The target was 16S rRNA (guanine(966)-N(2))-methyltransferase RsmD, from bacteria.

Target sequence: MRVIGGKAKGRYLKVPKGHSLRPTASRVKEALFNILPHDLSGFRVLDLFAGTGNLSIEALSRGAYEAVLVEASDKAGRTIHKNLEALDLSRNVRVLIVPVLRAIRSLSRQGETFDLIFLDPPYEKGWVDRILMAVAHGGLLRKSGIVVAEHSMREKVAVTCAPLRLKDQRRYGTTLLSFFRYEAAGSPEGEGAKQNGANSCGDLSRVF

Starting minibinder: DMTIYQQGFRFSISEDDDDDGDTVTLYIRAEHNGDTISRRFRVRPRSPRSRSLLDLALRYARRLMRLLRRRQRRR

A model of the two together, with the target as the first chain:
Amino acid sequence: MRVIGGKAKGRYLKVPKGHSLRPTASRVKEALFNILPHDLSGFRVLDLFAGTGNLSIEALSRGAYEAVLVEASDKAGRTIHKNLEALDLSRNVRVLIVPVLRAIRSLSRQGETFDLIFLDPPYEKGWVDRILMAVAHGGLLRKSGIVVAEHSMREKVAVTCAPLRLKDQRRYGTTLLSFFRYEAAGSPEGEGAKQNGANSCGDLSRVF
Amino acid sequence: DMTIYQQGFRFSISEDDDDDGDTVTLYIRAEHNGDTISRRFRVRPRSPRSRSLLDLALRYARRLMRLLRRRQRRR
């Protein structure tokens, strides 16, 4: 996996032994960072299933001010640490080797907020809706912030999870990128958003 | 036990169970550039929610970072 842009452009990330990379992973990352602001200066980033640190390291390379990476695996956490050190990107970064819901509760209790939250959980385990609800209830997203969820096209995510709402969705093969923001009061956000029969937004409280 | 990496430091954190019920004893070991420092912190949390090992670790890890950096700057 390679850093695509920013000050670490062209550098490679180490991957834990036995970890396989999907062929489309670089394409998805490139597409994501073409959608996000080009310069991420001043951004605080939260990565809730950090893996190799791929997304957060890209954001840091593009100027993100601070990052918190959450990873339950000690082996993966060591790899993230080594990547950050090798790339000289560790200055304003925390890597928390804990279960994701524990990290969310702790960050919420400390009043931490983020401009950009990455959510790349294991597929088909219901994590996207669970974590989105925990993020929303924990107040982790700043008002102008965005949550980016990477998930299987076979996973249905809630369209409206008050106060967060699905604002955009992009497909890359069998992978979806879903973008969530706070629903603005009195917003004219009805910009012809194509709902394609996605009017199945369930009550998020019933999801868990 | 838990591990945190922050600013090139590796923290190993554990908790002693205390029968007194009002205090938590943290053992924190910080490693950076081959140097280590360990401290025990006896903490009386203001509320049950602040007794989370992760919450306490994040608070006290910053103190150890400053201490070890001062030691590393001195020769």

Every structure and effect described here was computed, and none was measured.

## Mutant 1: Y5R and S52W

In the starting template, binder Tyr5, on the first strand, packed against target Arg78, His81, Val95 and Ile97 and paired its backbone with Val95. Binder Ser52, in a loop, hydrogen-bonded to target Arg109. With Y5R and S52W in place, the binder was predicted to underperform the template by far. No reliable pose emerged. Arginine may have suited the partly greasy, partly positive site poorly, though Trp52 could share the blame.

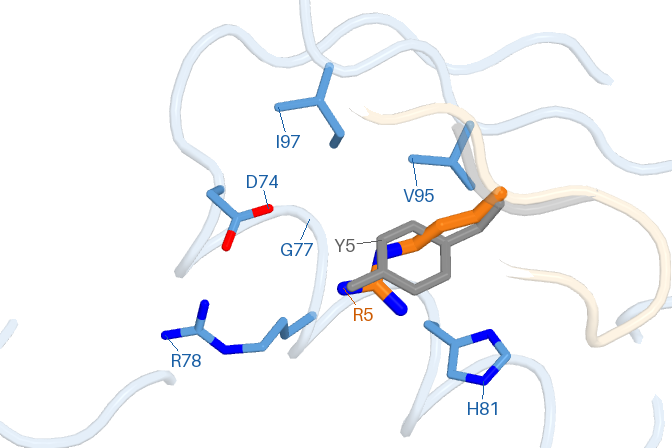
Y5R near target Arg78, His81, Val95 and Ile97, with the old side chain gray, the new one orange and the target's residues blue. Each close-up shows one of several predicted models, with close polar atoms joined by dashes; some don't hold up in repeat predictions, and the text doesn't count them.

## Mutant 2: Q6R and R49Y

Binder Gln6 lay against target Arg94, while binder loop residue Arg49 only grazed target Arg109. The Q6R/R49Y mutant was expected to bind less strongly. Its placement was uncertain, but setting one arginine beside another could have caused repulsion.

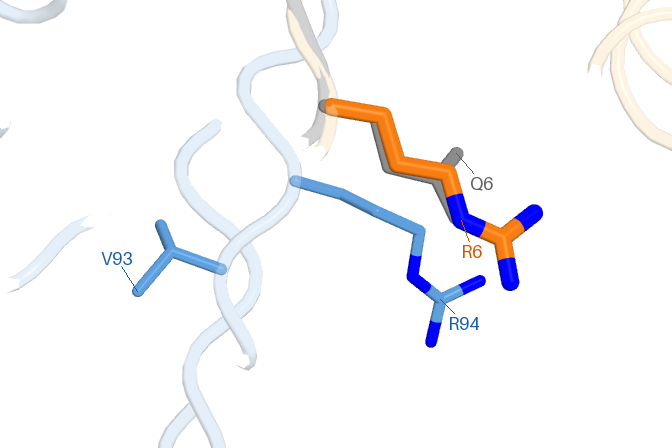
Q6R beside target Val93 and Arg94.

## Mutant 3: M2L and D55W

Binder Met2 rested on target Val98. On the binder's helix, Asp55 hydrogen-bonded to target Ser106 and formed a salt bridge with Arg109. M2L and D55W left predicted binding about level, and the template stayed. Leu2 still covered Val98, and Trp55 traded the polar bonds for packing on target Gln110, which may have compensated.

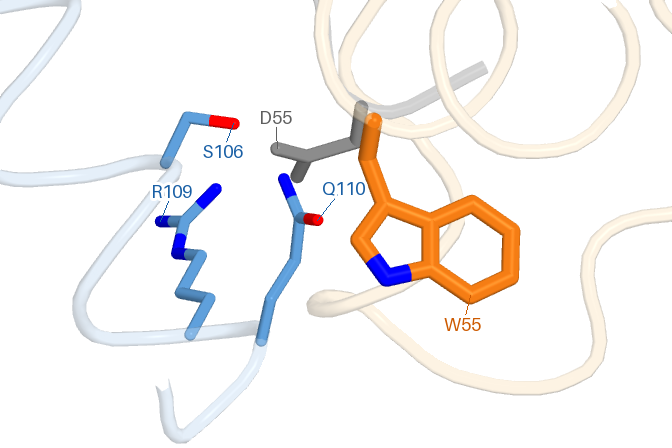
D55W with target Ser106, Arg109 and Gln110.

## Mutant 4: M2N and L54A

Binder Met2 touched target Val98, and Leu54, on the binder's helix, leaned on target Ser106. For M2N with L54A, computed affinity was far lower than the template's. The binder found no dependable position, plausibly because both mutations removed hydrophobic surface.

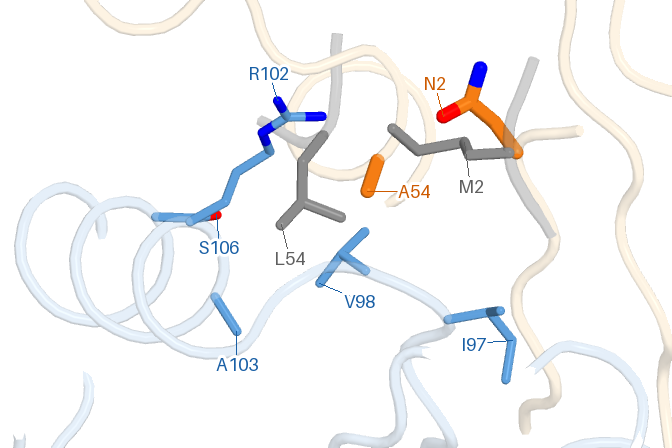
L54A and M2N near target Val98, Arg102 and Ser106.

## Mutant 5: Y5K and L58M

Binder Tyr5 lay between the target's helix and strand, while the binder's helical Leu58 brushed target Arg94, Leu96 and Gln110. When Y5K and L58M went in, predicted affinity fell steeply. No convincing complex formed. As in mutant 1, a flexible positive chain had replaced the ring near target Arg78, suggesting the same mismatch.

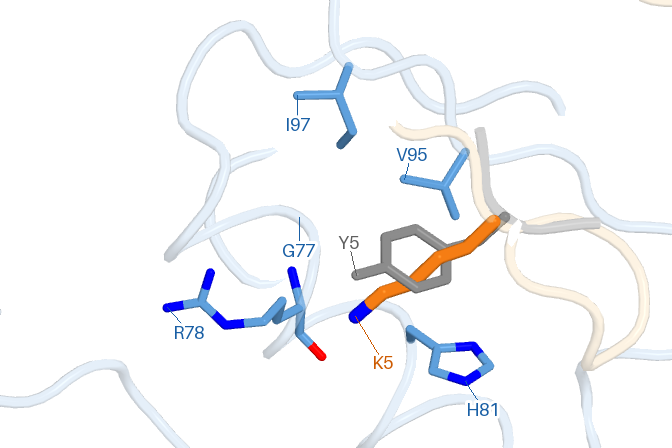
Y5K, laid onto the earlier design's pose, near target Arg78, His81, Val95 and Ile97.

## Mutant 6: T3F and R49Y

Binder Thr3 met target Ile97 through both packing and a backbone hydrogen bond, and binder Arg49 skimmed target Arg109. With T3F and R49Y, the modelled binder underperformed the template. Its pose was unresolved. Phenylalanine may have crowded the strand pairing, but R49Y could explain both this loss and that of mutant 2.

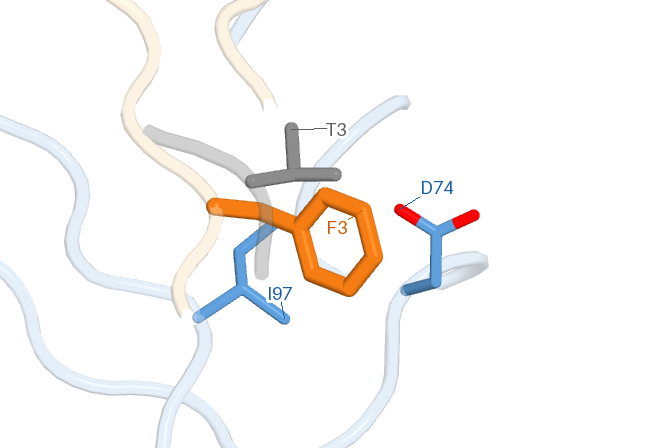
T3F beside target Asp74 and Ile97.

## Mutant 7: D55E and L58M

Binder Asp55 bonded to target Ser106 and Arg109, while binder Leu58 made only glancing contacts. The D55E/L58M mutant was predicted to bind about as strongly as the template, and was not kept. Glu55 packed on target Gln110 and Met58 on target Leu96. The salt bridge again seemed replaceable, and the tolerance of L58M pointed to Y5K as the trouble in mutant 5.

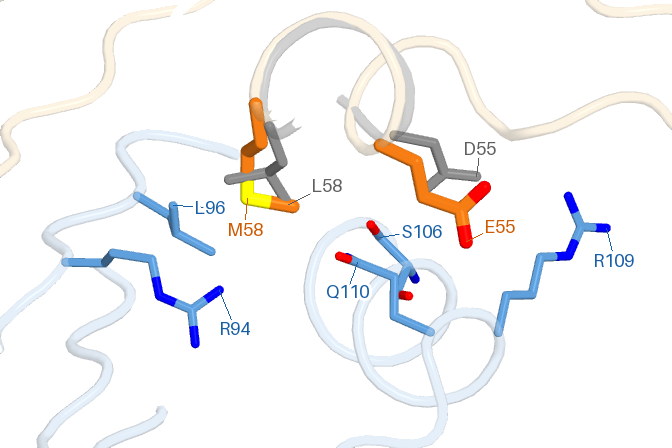
D55E and L58M with target Leu96, Ser106, Arg109 and Gln110.

## Mutant 8: Q7N and D16E

Binder Gln7, in the loop after the first strand, shared a backbone hydrogen bond with target Val93. Binder Asp16, on the second strand, had no lasting target contact. Q7N and D16E sent predicted binding sharply up, and this mutant became the template. Asn7 kept the Val93 bond and Glu16 stayed off the interface, so the contacts did not explain the gain. The shorter amide may have fitted the turn better, but neither mutation was tested alone.

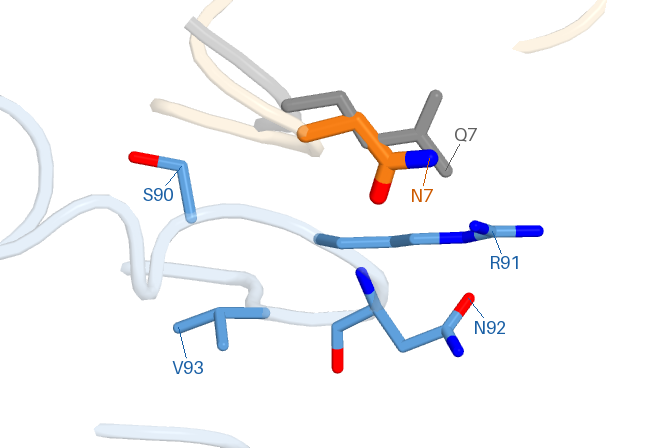
Q7N beside target Ser90, Arg91, Asn92 and Val93.

## Mutant 9: G8K and L58A

Binder Gly8 lightly touched target His81, Glu85 and Ser90, and binder Leu58 now packed on target Gln110. For G8K with L58A, expected affinity was much lower than the template's. No trustworthy pose remained. The loop may have needed glycine's flexibility, or alanine may have left a gap beneath the helix.

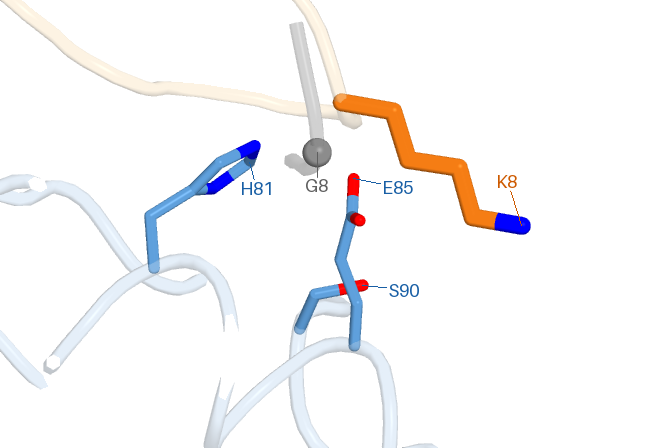
G8K near target His81, Glu85 and Ser90.

## Mutant 10: Y5W and N7A

Binder Tyr5 still occupied its site beside target His81, and binder Asn7 paired with target Val93. Introducing Y5W and N7A made computed affinity drop steeply. The binder could not be placed with confidence. Tryptophan's larger ring may not have fitted, although the loss of asparagine could also have mattered.

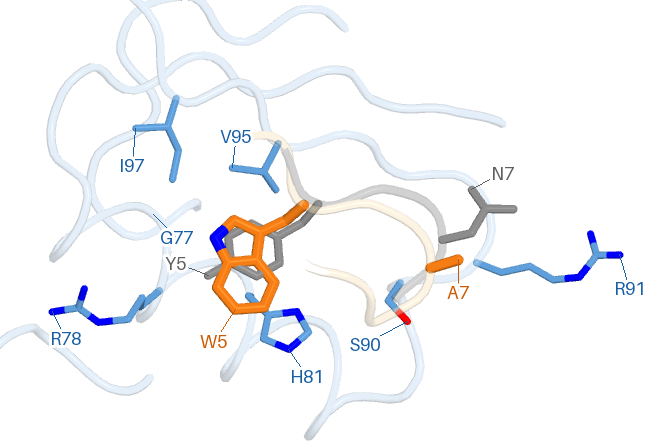
Y5W and N7A near target His81, Arg91, Val95 and Ile97.

## Mutant 11: Y5L and N7Y

The same two binder residues, Tyr5 and Asn7, held the backbone at target Val95 and Val93. With Y5L and N7Y, the binder was predicted to fall far short of the template. Its position was ill defined. Leucine may have lacked the flat face to lie against target His81, or tyrosine may have overfilled the turn.

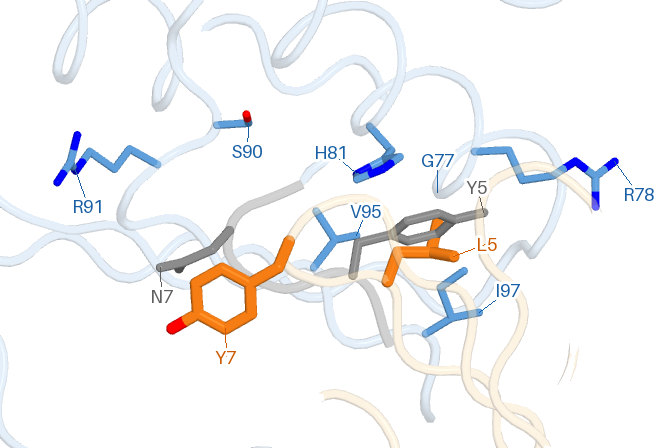
Y5L and N7Y near target His81, Arg91, Val95 and Ile97.

## Mutant 12: Y5T and G8N

Binder Tyr5 spanned target Arg78, His81, Val95 and Ile97, with binder Gly8 just reaching His81, Glu85 and Ser90. The Y5T/G8N mutant was expected to bind far less strongly. No settled pose appeared. Threonine favors strands but was probably too short to span the site, and the loop had also lost its glycine.

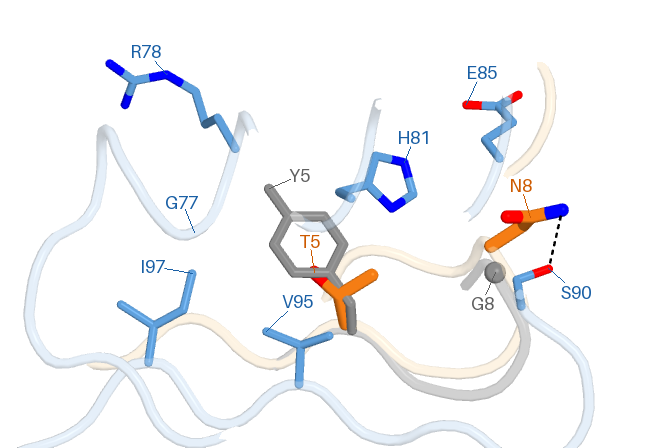
Y5T and G8N near target His81, Glu85, Val95 and Ile97.

## Mutant 13: Q6F and A61T

Binder Gln6 packed on target Arg94, while Ala61, on the binder's helix, made no consistent target contact. Q6F and A61T raised predicted binding, and both were carried into a new template. Phe6 lay on Arg94, where an aromatic ring could favor the positive guanidinium group. Thr61 stayed clear of the target but may have helped indirectly. Elsewhere, binder His32 gained a hydrogen bond to target Glu85 and binder Leu58 packed on target Leu96, although binder Arg62 approached the like-charged Arg94.

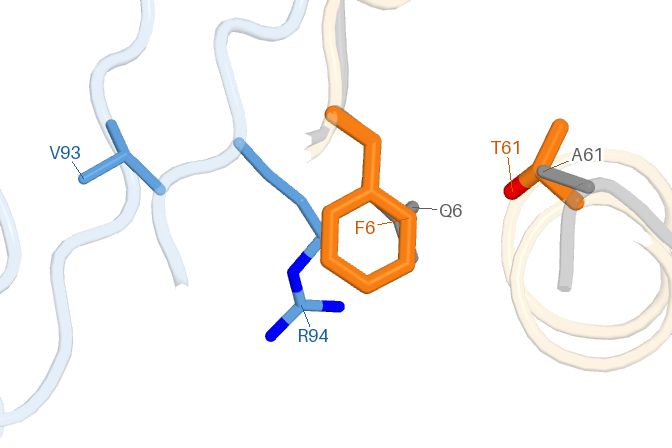
Q6F beside target Val93 and Arg94.

## Mutant 14: Y5N and F6L

Binder Tyr5 now packed on target His81, Val95 and Ile97, and binder Phe6 on target Arg94. For Y5N with F6L, modelled affinity was far below the template's. No credible complex emerged. Removing both rings probably stripped much of the strand's packing surface.

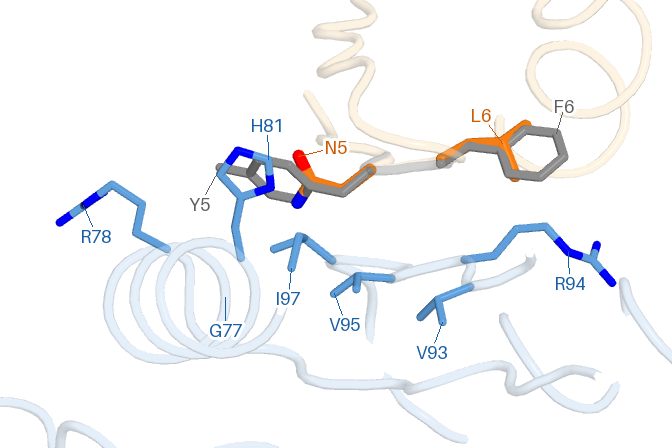
Y5N and F6L with target His81, Arg94, Val95 and Ile97.

## Mutant 15: F6V and N7R

Binder Phe6 covered target Arg94, and binder Asn7 hydrogen-bonded to the backbone of target Asn92 and Val93. When F6V and N7R were made, predicted affinity fell sharply. Val6 still touched Arg94, and Arg7 kept the Val93 bond, bonded to target Asn92 and to the backbone of Arg91, and packed on Arg91. However, binder His32 lost target Glu85, and binder Leu54 lost target Val98 and Arg102. The new loop contacts may have shifted the binder, and valine offered Arg94 no ring.

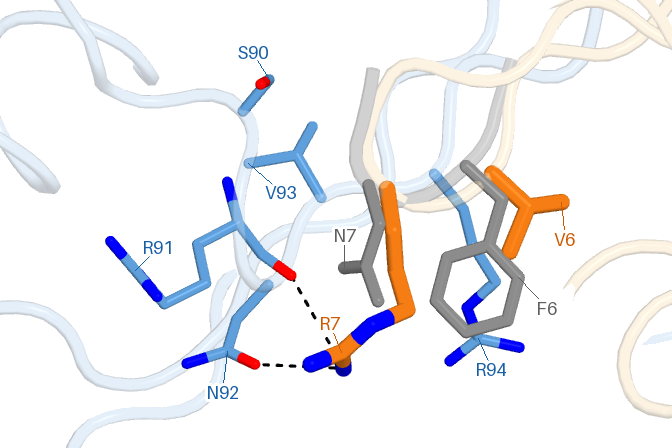
N7R and F6V with target Arg91, Asn92, Val93 and Arg94.

## Mutant 16: M2Y and D55T

Binder Met2 sat on target Val98, and binder Asp55 engaged target Ser106 and Arg109. With M2Y and D55T, the binder was computed to underperform the template. Tyr2 packed on target Val98 and Arg102, and binder Glu15 gained a salt bridge to Arg102. Thr55 bonded to Ser106 and touched target Gln110 but gave up Arg109. Binder His32, Leu58 and Arg62 lost target Glu85, Leu96 and Glu112, respectively. Since losing the Arg109 bridge had been tolerated earlier, these wider losses seemed the likelier cause.

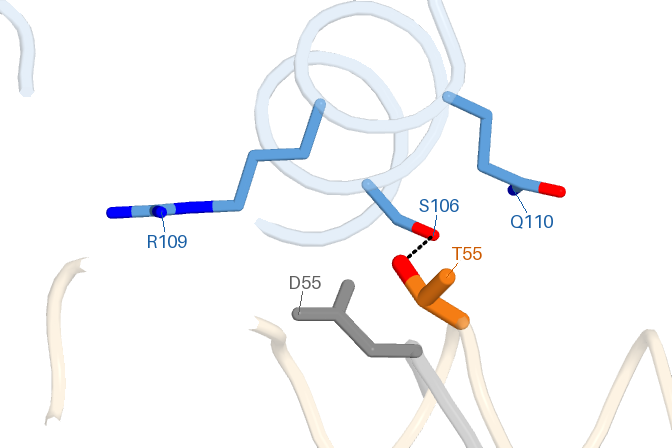
D55T with target Ser106, Arg109 and Gln110.

## What the target wanted

The best design was mutant 13, carrying Q6F, Q7N, D16E and A61T. It had a confidently modelled interface and was predicted to bind far better than the start.

Final sequence: DMTIYFNGFRFSISEEDDDDGDTVTLYIRAEHNGDTISRRFRVRPRSPRSRSLLDLALRYTRRLMRLLRRRQRRR

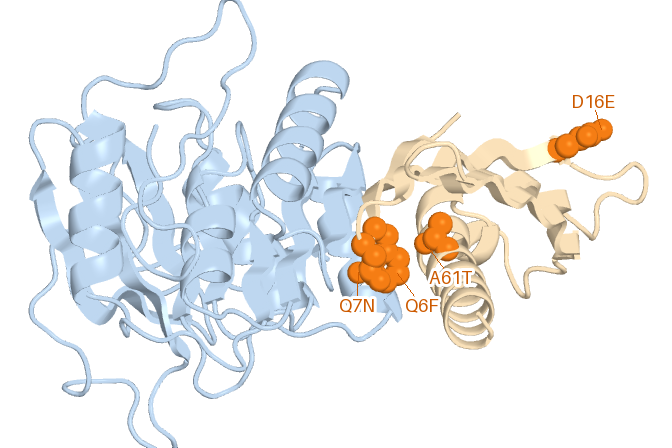
The final complex, with the target pale blue, the binder pale orange and the side chains that differ from the start as orange spheres.

The predictions favored a binder strand paired with the target's, through backbone bonds from Thr3 to Ile97, Tyr5 to Val95 and Asn7 to Val93. They favored tyrosine at binder position 5, phenylalanine at 6 over target Arg94, and asparagine followed by glycine at 7 and 8. Hydrophobic chains suited binder position 2 over target Val98 and position 4 over Leu96.

On the binder's helix, Leu54 and Leu58 covered target Val98, Leu96 and Ser106, while position 55 accepted aspartate, glutamate or tryptophan. Binder His32 and Arg62 added polar links to target Glu85 and Glu112.

The predictions argued against replacing binder Tyr5, shrinking either helix leucine to alanine, or putting positive side chains at positions 5 to 8, near the target's arginines. Because all mutations came in pairs, each single-position preference remained an inference.